# Fitting an antibody Fv to a Peribacillus DUF2624 protein

The surface covered on this DUF2624 domain-containing protein from Peribacillus is mostly helical, with a short loop and a mixture of hydrophobic, polar and charged side chains. All structures and binding outcomes described here are computed, not measured.

Target sequence: MKLFETIINMKINRMSTDELLSIGGQYGIQISRQQGNQIVQLLRGKNINIFNESERNKLLAQIAQICNPTTAKQVESIFKQLTNT

Starting Fv: VH: DVQLQESGPSLVKPSQTLSLTCSVTGDLFIIDPASWIRKFPGNRLEYMGFVRFLGKPYYNPSLKSRISITRDTSKNQYYLDLNSVTTEDTATYYCANGGGKYWGQGTLVTVSA VL: DIVLTQSPATLSVTPGNSVSLSCRASQSVNEYLHWYQQKSHESPRLLIKYADTLSSGIPSRFSGSGSGTDFTLSINSVETEDFGMYFCQQAFGLHYTFGGGTKLEIK

In silico complex, binder last:
């Protein structure tokens, strides 16, 4: 795993709700604090590797359930930019 | 922890380009890069734009034809260029992180002939 | 643009009394509303993020409330160091805007 991928995974697995909301907002994603809390609970301590397609798709499905499919597609677009796909 | 500091000229002539540098020290979250904000005489604040980790920067629509915000990740620096300035661009210019917790001290730029 | 209207423009208070500052948005910004303090010759200081969350290091006499279009910053038992300007800022969407500010001054 490349160094930048490790750093990004570490940040994603440690984000607070407020950090998640701020980062999402920079990409025009608007979710409630309650939705953000639920997403952080999916991430914290789980060592999720968003550069692994299977783990990423599982996370995106959970985000679609917590928020909606449109939000999950917005998040997928950000991941594609990070993964250069 | 995190410190931001603006640097650049304090006086710029009309029609020139205003160029400022924001230098960042300490831990700044990679995907929460610096933003530029200015405060006009009379205490009015304007959010100018920000650089995202990936993709194009966001610019305030009122400035979009004149503004450029860039970064040099190796130097941990962010840059503001504002073209074709007028006296109405006289303001105190700040850089801040995306969350707004950390701000530079601000630099007053006067646009005058 | 989402216009933030702060009221009153100036608020005179005797130290020890409590105050509330208003910020009204021209359209809903959900909870994406932040409060800043700016004293003379200082940079803005983040007080409240996301309508009601106290920023680290900010005294508990500051609190925020509201959602959607109407937001309030409350200061319990104002201290002499609290005098200065207070700005709300919305972060809904990409085009962030500030309110015009409320000046808190000694009565």
């Amino acid at each position: 795993m490349k160094l930048f991928e490790t750093i990004i995974n570490m940040k994603i697995n440690r984000m607070s709700t407020d950090e998640l909301l701020s980062i999402g907002g920079q990409y025009g994603i608007q979710i409630s604090r309650q939705q953000g809390n639920q997403i952080v609970q999916l991430l914290r301590g789980k060592n999720i590797n968003i550069f692994n397609e299977s783990e990423r798709n599982k996370l995106l499905a959970q985000i679609a359930q917590i928020c909606n499919p449109t939000t999950a597609k917005q998040v997928e677009s950000i991941f594609k930019q990070l993964t250069n796909t | 922890d995190v410190q931001l500091q603006e640097s650049g000229p304090s006086l710029v002539k009309p029609s020139q380009t205003l160029s400022l540098t924001c230098s960042v020290t300490g831990d700044l979250f990679i995907i929460d890069p610096a933003s530029w904000i200015r405060k006009f005489p009379g205490n009015r604040l304007e959010y100018m734009g920000f650089v995202r980790f990936l993709g194009k920067p966001y610019y305030n629509p009122s400035l979009k034809s004149r503004i450029s915000i860039t970064r040099d990740t190796s130097k941990n620096q962010y840059y503001l260029d504002l073209n074709s300035v007028t006296t109405e661009d006289t303001a105190t210019y700040y850089c801040a992180n995306g969350g707004g917790k950390y701000w530079g001290q601000g630099t007053l730029v006067t646009v005058s002939a | 643009d989402i216009v933030l209207t702060q009221s009153p423009a100036t608020l005179s208070v005797t130290p020890g009394n409590s105050v509330s500052l208003s910020c009204r948005a021209s359209q809903s910004v959900n909870e994406y509303l932040h409060w800043y303090q700016q004293k003379s010759h200082e940079s803005p200081r983040l007080l409240i993020k996301y309508a009601d969350t106290l920023s680290s290091g900010i005294p508990s006499r500051f609190s925020g409330s509201g959602s959607g279009t109407d937001f309030t910053l409350s200061i319990n038992s104002v201290e002499t160091e609290d005098f200065g300007m207070y700005f709300c800022q919305q972060a809904f969407g990409l085009h962030y805007t500030f309110g015009g500010g409320t000046k808190l001054e000694i009565k």

Numbering runs sequentially along each chain. Antibody residues are labelled heavy-chain or light-chain, and unlabelled ones belong to the target. Initially, the heavy chain covers K11, I23, Q26, Y27, Q81 and L82, while the light chain covers D18, L21, S22 and the stretch from Q26 to R33. Each design is built on and compared with the baseline, the best design so far.

## Around Q26 and the adjoining loop

The first design makes light-chain G93→S in CDR-L3, where glycine grazes G25 and Q30. Predicted binding after this edit is unchanged, and the baseline stays. The serine finds no stable partner, although the light-chain F92 backbone gains a hydrogen bond to Q30. Lost packing on Q81 and G28 may offset that gain.

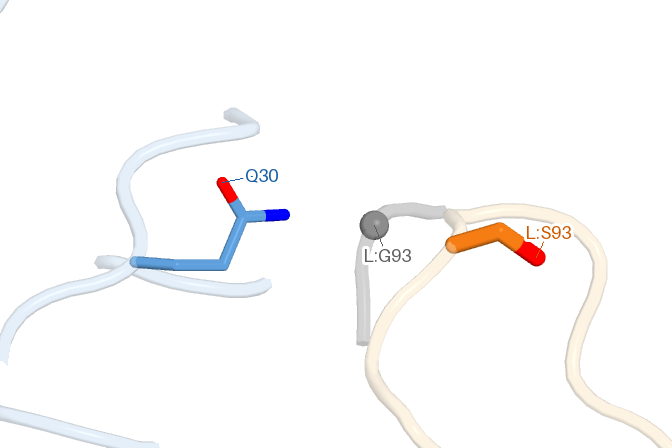
Light-chain G93→S near Q30, with the old side chain gray, the new one orange and target residues blue. Only one of the repeated predictions is pictured each time, with dashes for its possible hydrogen bonds; the text follows the consensus of the predictions, so the two can differ.

The next design combines heavy-chain F29→Y, R52→L and G55→P. The phenylalanine packs on K11 and I23, and the glycine brushes Q81. The arginine lies against Q26 and Y27 and hydrogen-bonds to the Q26 backbone. These edits make predicted binding weaker, and no reliable pose emerges. Leucine cannot supply the arginine's hydrogen bond, but any of the edits could be responsible.

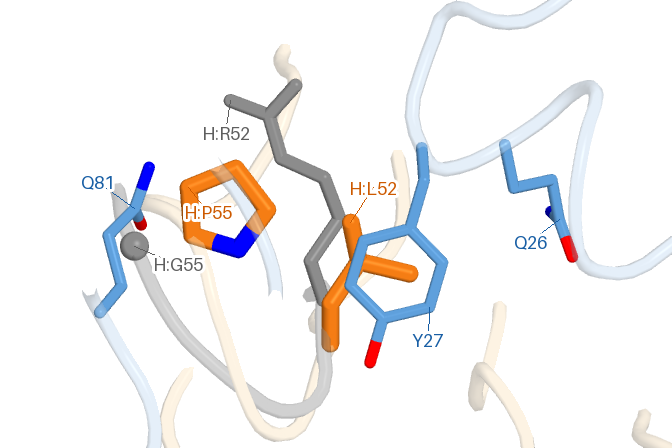
Heavy-chain R52→L and G55→P beside Q26, Y27 and Q81.

Heavy-chain I31→L alters a CDR-H1 residue that packs on I23. The design is predicted to be superior and becomes the baseline. The leucine's backbone hydrogen-bonds to Q26, and heavy-chain P33 now packs there too, while contacts with I23 at the edited position and with G28 fade. Moving the side-chain branch away from the backbone may let the loop settle against Q26.

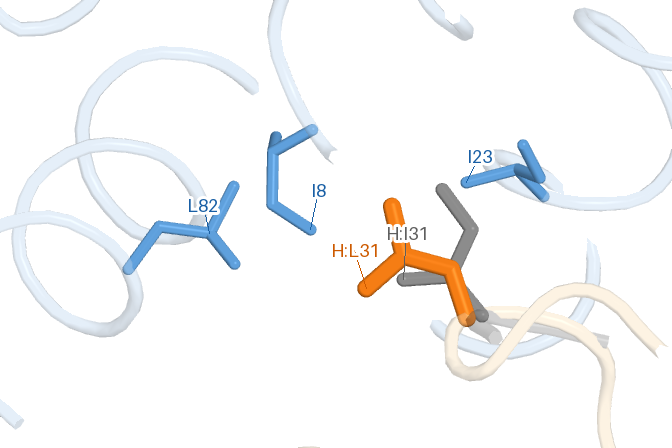
Heavy-chain I31→L among I8, I23 and L82.

Light-chain A91→T replaces an alanine that only skims Q30. Introducing it is expected to leave binding intact, so the baseline stands. The threonine makes no lasting contact, which suggests that this position contributes little directly.

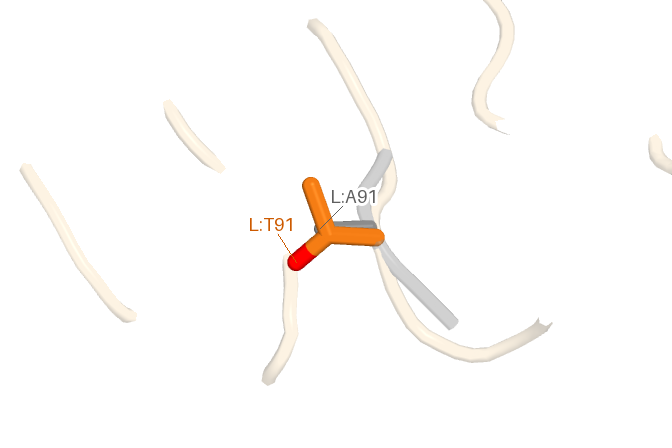
Light-chain A91→T, with no target residue near enough to draw.

## The helical flanks

Heavy-chain L54→F comes with light-chain T53→D and A91→L. The leucine packs on Q81 and L82, with its backbone hydrogen-bonded to Y27. The threonine hydrogen-bonds to R33, and the alanine skims Q30. Binding is predicted to be unchanged, and the edits are not kept. The phenylalanine retains the backbone bond and packs on F4 and L82, while the new leucine finds no partner. The aspartate loses R33 and sits near the like charge of D18, so gains and losses may cancel.

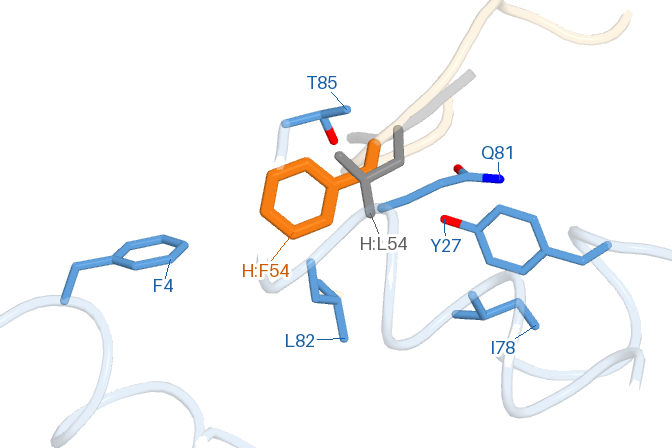
Heavy-chain L54→F among F4, Y27, I78, Q81 and L82.

Another design joins heavy-chain L31→K and L54→P with light-chain Y32→M. The leucines make backbone hydrogen bonds to Q26 and Y27 respectively, and the tyrosine packs on Q30 and bonds to the I31 backbone. The edits make predicted binding far weaker, with no dependable pose. Proline restricts the backbone, lysine brings charge near K11, and methionine lacks the tyrosine's hydroxyl. Their effects cannot be separated.

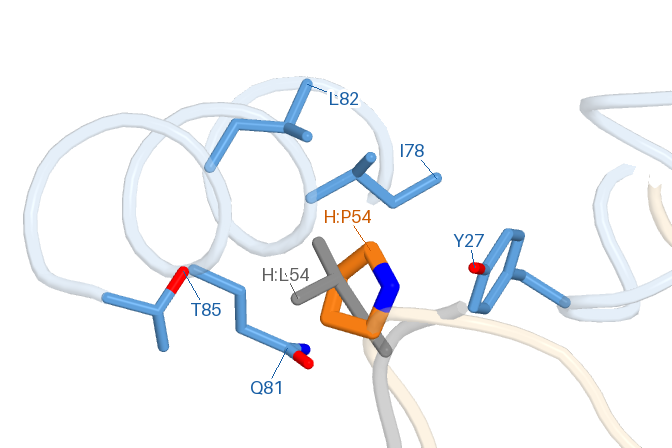
Heavy-chain L54→P laid onto the earlier pose, near Y27, Q81 and L82.

Heavy-chain F29→L and P33→A are paired with light-chain Y96→H. The phenylalanine rests on K11 and I23, the proline rests on Q26, and the tyrosine lightly touches G25 and Q26. The design is predicted to be on par with the baseline, which stays. Alanine still packs on Q26, but the new leucine and histidine make no firm contact. Heavy-chain L31 picks up K11, perhaps compensating for the lost ring.

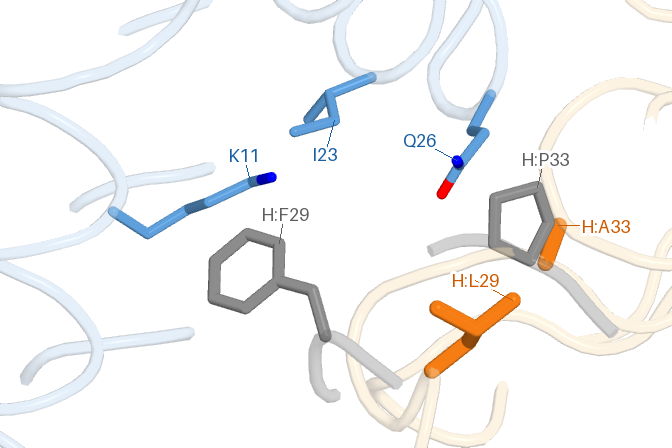
Heavy-chain P33→A and F29→L beside K11, I23 and Q26.

Heavy-chain L31→F accompanies light-chain Y50→R and T53→D. The leucine's backbone bonds to Q26. The tyrosine packs on D18 and L21 and hydrogen-bonds to S22 and R33, and the threonine also bonds to R33. Introducing these edits is expected to lower binding. The phenylalanine packs on I8, K11 and I23, and the arginine keeps L21 and forms a salt bridge with D18, but the aspartate again lies near D18. The new contacts may not repay the lost hydrogen bonds to S22 and R33.

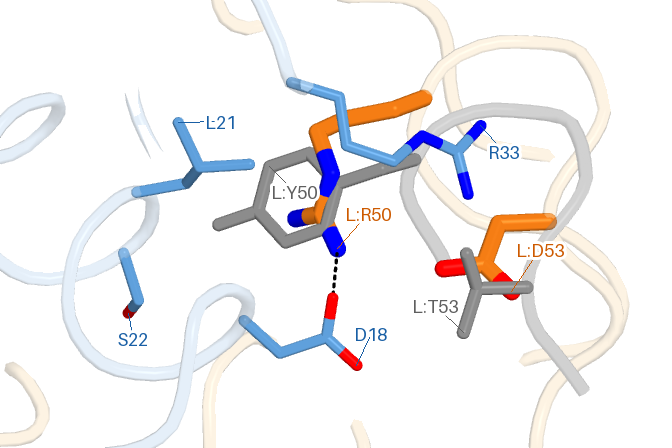
Light-chain Y50→R and T53→D facing D18, L21, S22 and R33.

Heavy-chain P33→M and R52→Y, with light-chain Y32→D, replace two residues that pack on Q26 and the tyrosine that holds Q30 and I31. Predicted binding after these edits is greatly reduced, and the complex cannot be modelled reliably. Crowding around Q26 and lost hydrogen bonds to the target backbone are both plausible causes.

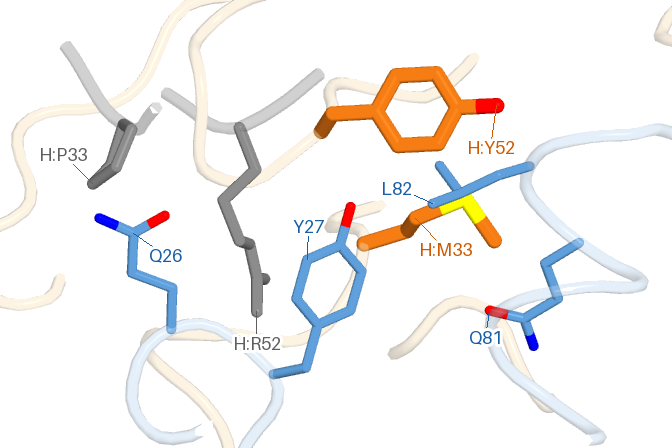
Heavy-chain R52→Y and P33→M near Q26, Y27, Q81 and L82.

Heavy-chain L31→Y alone changes the leucine whose backbone bonds to Q26. It makes predicted binding weaker. The tyrosine keeps that bond and packs on K11 and I23, yet heavy-chain L54 loses Q81 and light-chain Y50 loses its bond to R33. A bulky ring here may shift the whole Fv, which would also fit the earlier design with phenylalanine.

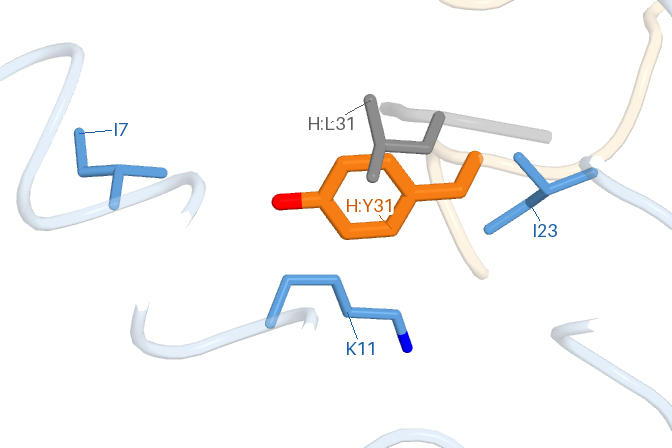
Heavy-chain L31→Y near I7, K11 and I23, with the old binder laid onto the new pose.

Heavy-chain L54→M replaces the leucine that bonds to Y27 and packs on Q81 and L82. The design is predicted to be inferior to the baseline. Methionine makes the same contacts, so they do not explain the result. Its flexible side chain may cost more to immobilize than leucine or phenylalanine.

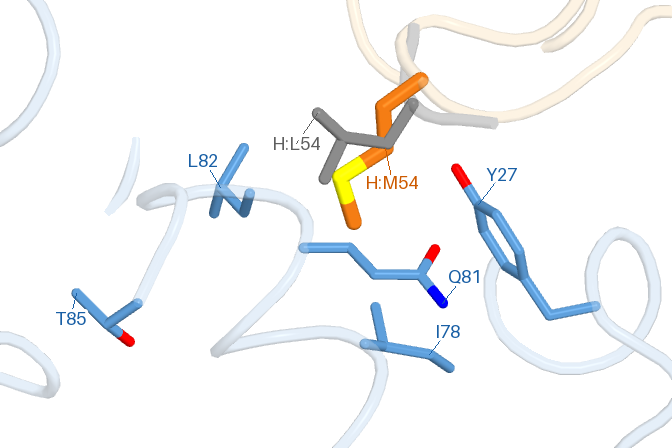
Heavy-chain L54→M beside Y27, I78, Q81 and L82.

## CDR-L3 and the surrounding loops

Heavy-chain P33→A and G100→Y come with light-chain F92→W. The proline packs on Q26, the CDR-H3 glycine has no regular partner, and the phenylalanine packs on Q30. Introducing these edits is expected to raise binding greatly, and all three enter the baseline. Alanine keeps the packing and adds a backbone hydrogen bond to Q26, plausibly through the amide hydrogen that proline lacks. Tryptophan covers Q30, while the new tyrosine makes no persistent contact. Light-chain Y32 shifts from Q30 to L21, and light-chain T53 releases R33. No edit can take sole credit, especially as the alanine appeared earlier in a neutral design.

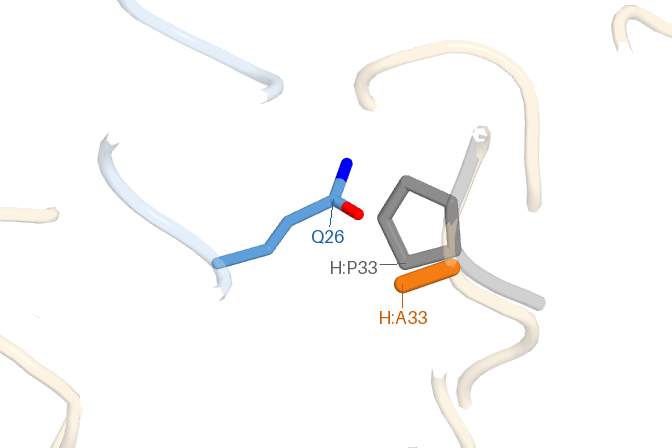
Heavy-chain P33→A against Q26.

Light-chain W92→T replaces the tryptophan lying on Q30. Predicted binding after this edit is reduced. Threonine hardly reaches Q30, and although light-chain Y32 returns there, heavy-chain F50 and R52 lose their packing on Q26. A broad ring here probably helps seat both chains.

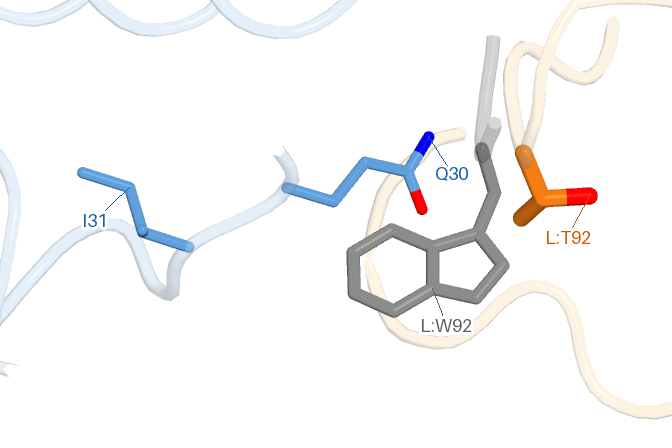
Light-chain W92→T beside Q30 and I31.

Heavy-chain F53→D is combined with light-chain D52→E and T53→K. The phenylalanine packs on F4 and L82, the aspartate forms a salt bridge with R33, and the threonine grazes D18. The edits make predicted binding far weaker. Neither new acid holds a contact, and the lysine sits near the positive R33. Swapping a ring for a charge at a hydrophobic patch is a likely cost, though it is not tested alone.

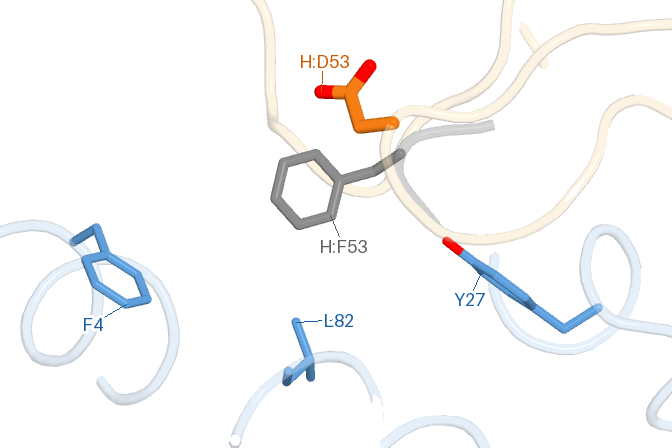
Heavy-chain F53→D facing F4, Y27 and L82.

Light-chain T53→D, G93→S and Y96→W change residues that make only glancing contact: threonine with D18, glycine with G25 and Q30, and tyrosine with G25 and Q26. The design is predicted to be superior and becomes the baseline, with all three edits. Tryptophan packs on G25 and Q26, the serine just touches Q30, and the aspartate lies near D18. Heavy-chain I30 and F53 gain I7 and I8 respectively, while light-chain L94 loses its packing. The larger ring is a plausible source of the gain, since glycine leaves room for a flat group on the helix and the serine alone was neutral, but it is not isolated.

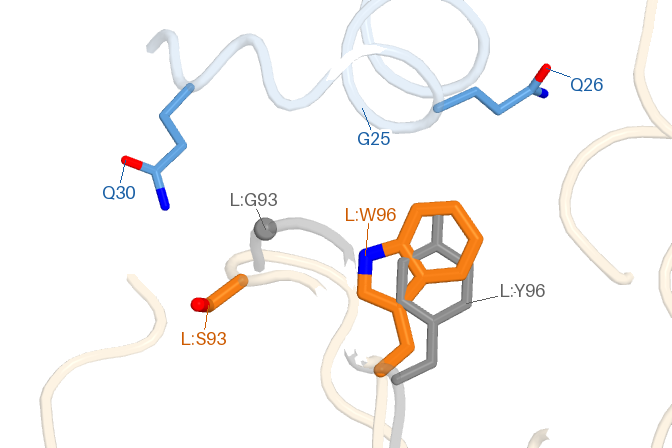
Light-chain Y96→W and G93→S beside G25, Q26 and Q30.

## The R33 edge and the N-terminal helix

Heavy-chain L31→R joins light-chain D52→E and W96→L. The leucine packs on K11, the aspartate pairs with R33, and the tryptophan covers G25 and Q26. Introducing these edits is expected to lower binding sharply, and no trustworthy pose results. Arginine could repel K11 and the smaller leucine could leave a gap over G25, but the blame cannot be assigned.

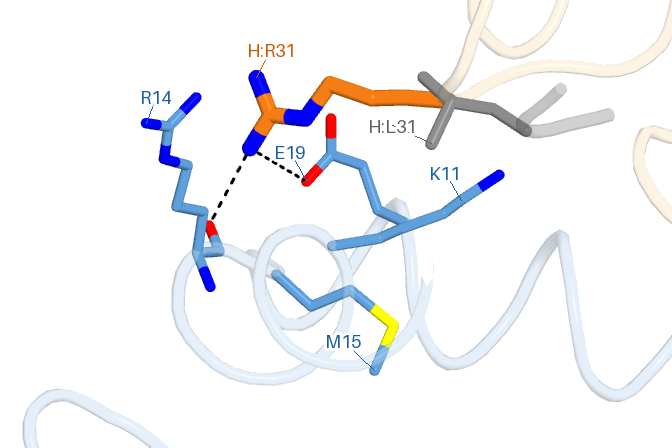
Heavy-chain L31→R near K11, R14, M15 and E19.

Light-chain D52→G removes the aspartate paired with R33. Predicted binding after this edit is unchanged, and the baseline stays. Glycine makes no stable contact, but neighbouring light-chain D53 takes up the salt bridge. Either acid appears able to serve R33.

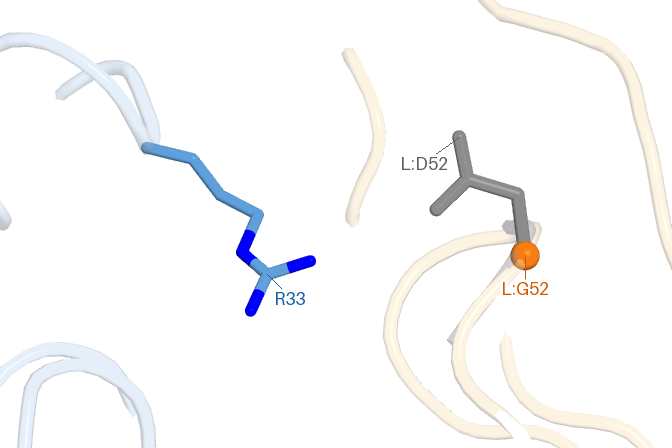
Light-chain D52→G beside R33.

Heavy-chain I30→Y replaces an isoleucine packed on I7 and I8. It makes predicted binding weaker. Tyrosine retains only I7, and heavy-chain F53 also loses I8. The longer, partly polar side chain probably fits this aliphatic patch less closely.

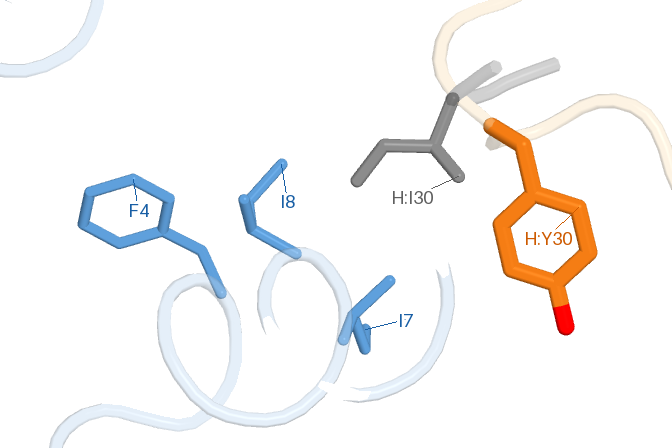
Heavy-chain I30→Y against F4, I7 and I8.

## The whole interface

The best design carries heavy-chain I31→L, P33→A and G100→Y with light-chain T53→D, F92→W, G93→S and Y96→W. It is predicted to bind far better than the starting Fv, and its interface is modelled with confidence.

Final Fv: VH: DVQLQESGPSLVKPSQTLSLTCSVTGDLFILDAASWIRKFPGNRLEYMGFVRFLGKPYYNPSLKSRISITRDTSKNQYYLDLNSVTTEDTATYYCANGGYKYWGQGTLVTVSA VL: DIVLTQSPATLSVTPGNSVSLSCRASQSVNEYLHWYQQKSHESPRLLIKYADDLSSGIPSRFSGSGSGTDFTLSINSVETEDFGMYFCQQAWSLHWTFGGGTKLEIK

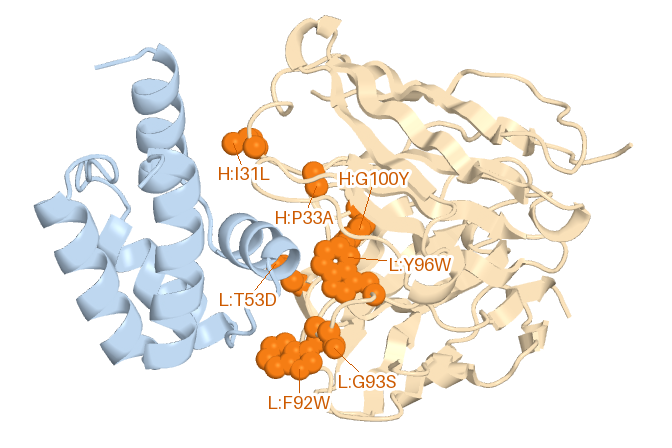
The final complex, with the target pale blue, the binder pale orange and the changed side chains as orange spheres.

The predictions favor close packing around Q26, provided by heavy-chain A33, F50 and R52 and light-chain W96, with the arginine also bonding to the Q26 backbone. Along the target's loop they favor aromatic rings: light-chain W92 over Q30 and I31, and light-chain Y32 against L21 and I31.

For the patch formed by F4, I7, I8 and L82, the predictions favor hydrophobic side chains, namely heavy-chain I30, F53 and L54, with leucine at heavy-chain 31 beside K11. At the charged edge, light-chain K49 pairs with D18, light-chain Y50 spans D18, L21 and R33, and an acid faces R33. Light-chain 91 and 93 appear tolerant.

The predictions disfavor tyrosine at heavy-chain 30 or 31, methionine at heavy-chain 54 and threonine at light-chain 92. With less certainty, because the edits came in groups, they also disfavor positive charge at heavy-chain 31, an acid at heavy-chain 53, and replacing heavy-chain R52 or light-chain Y32 or Y50.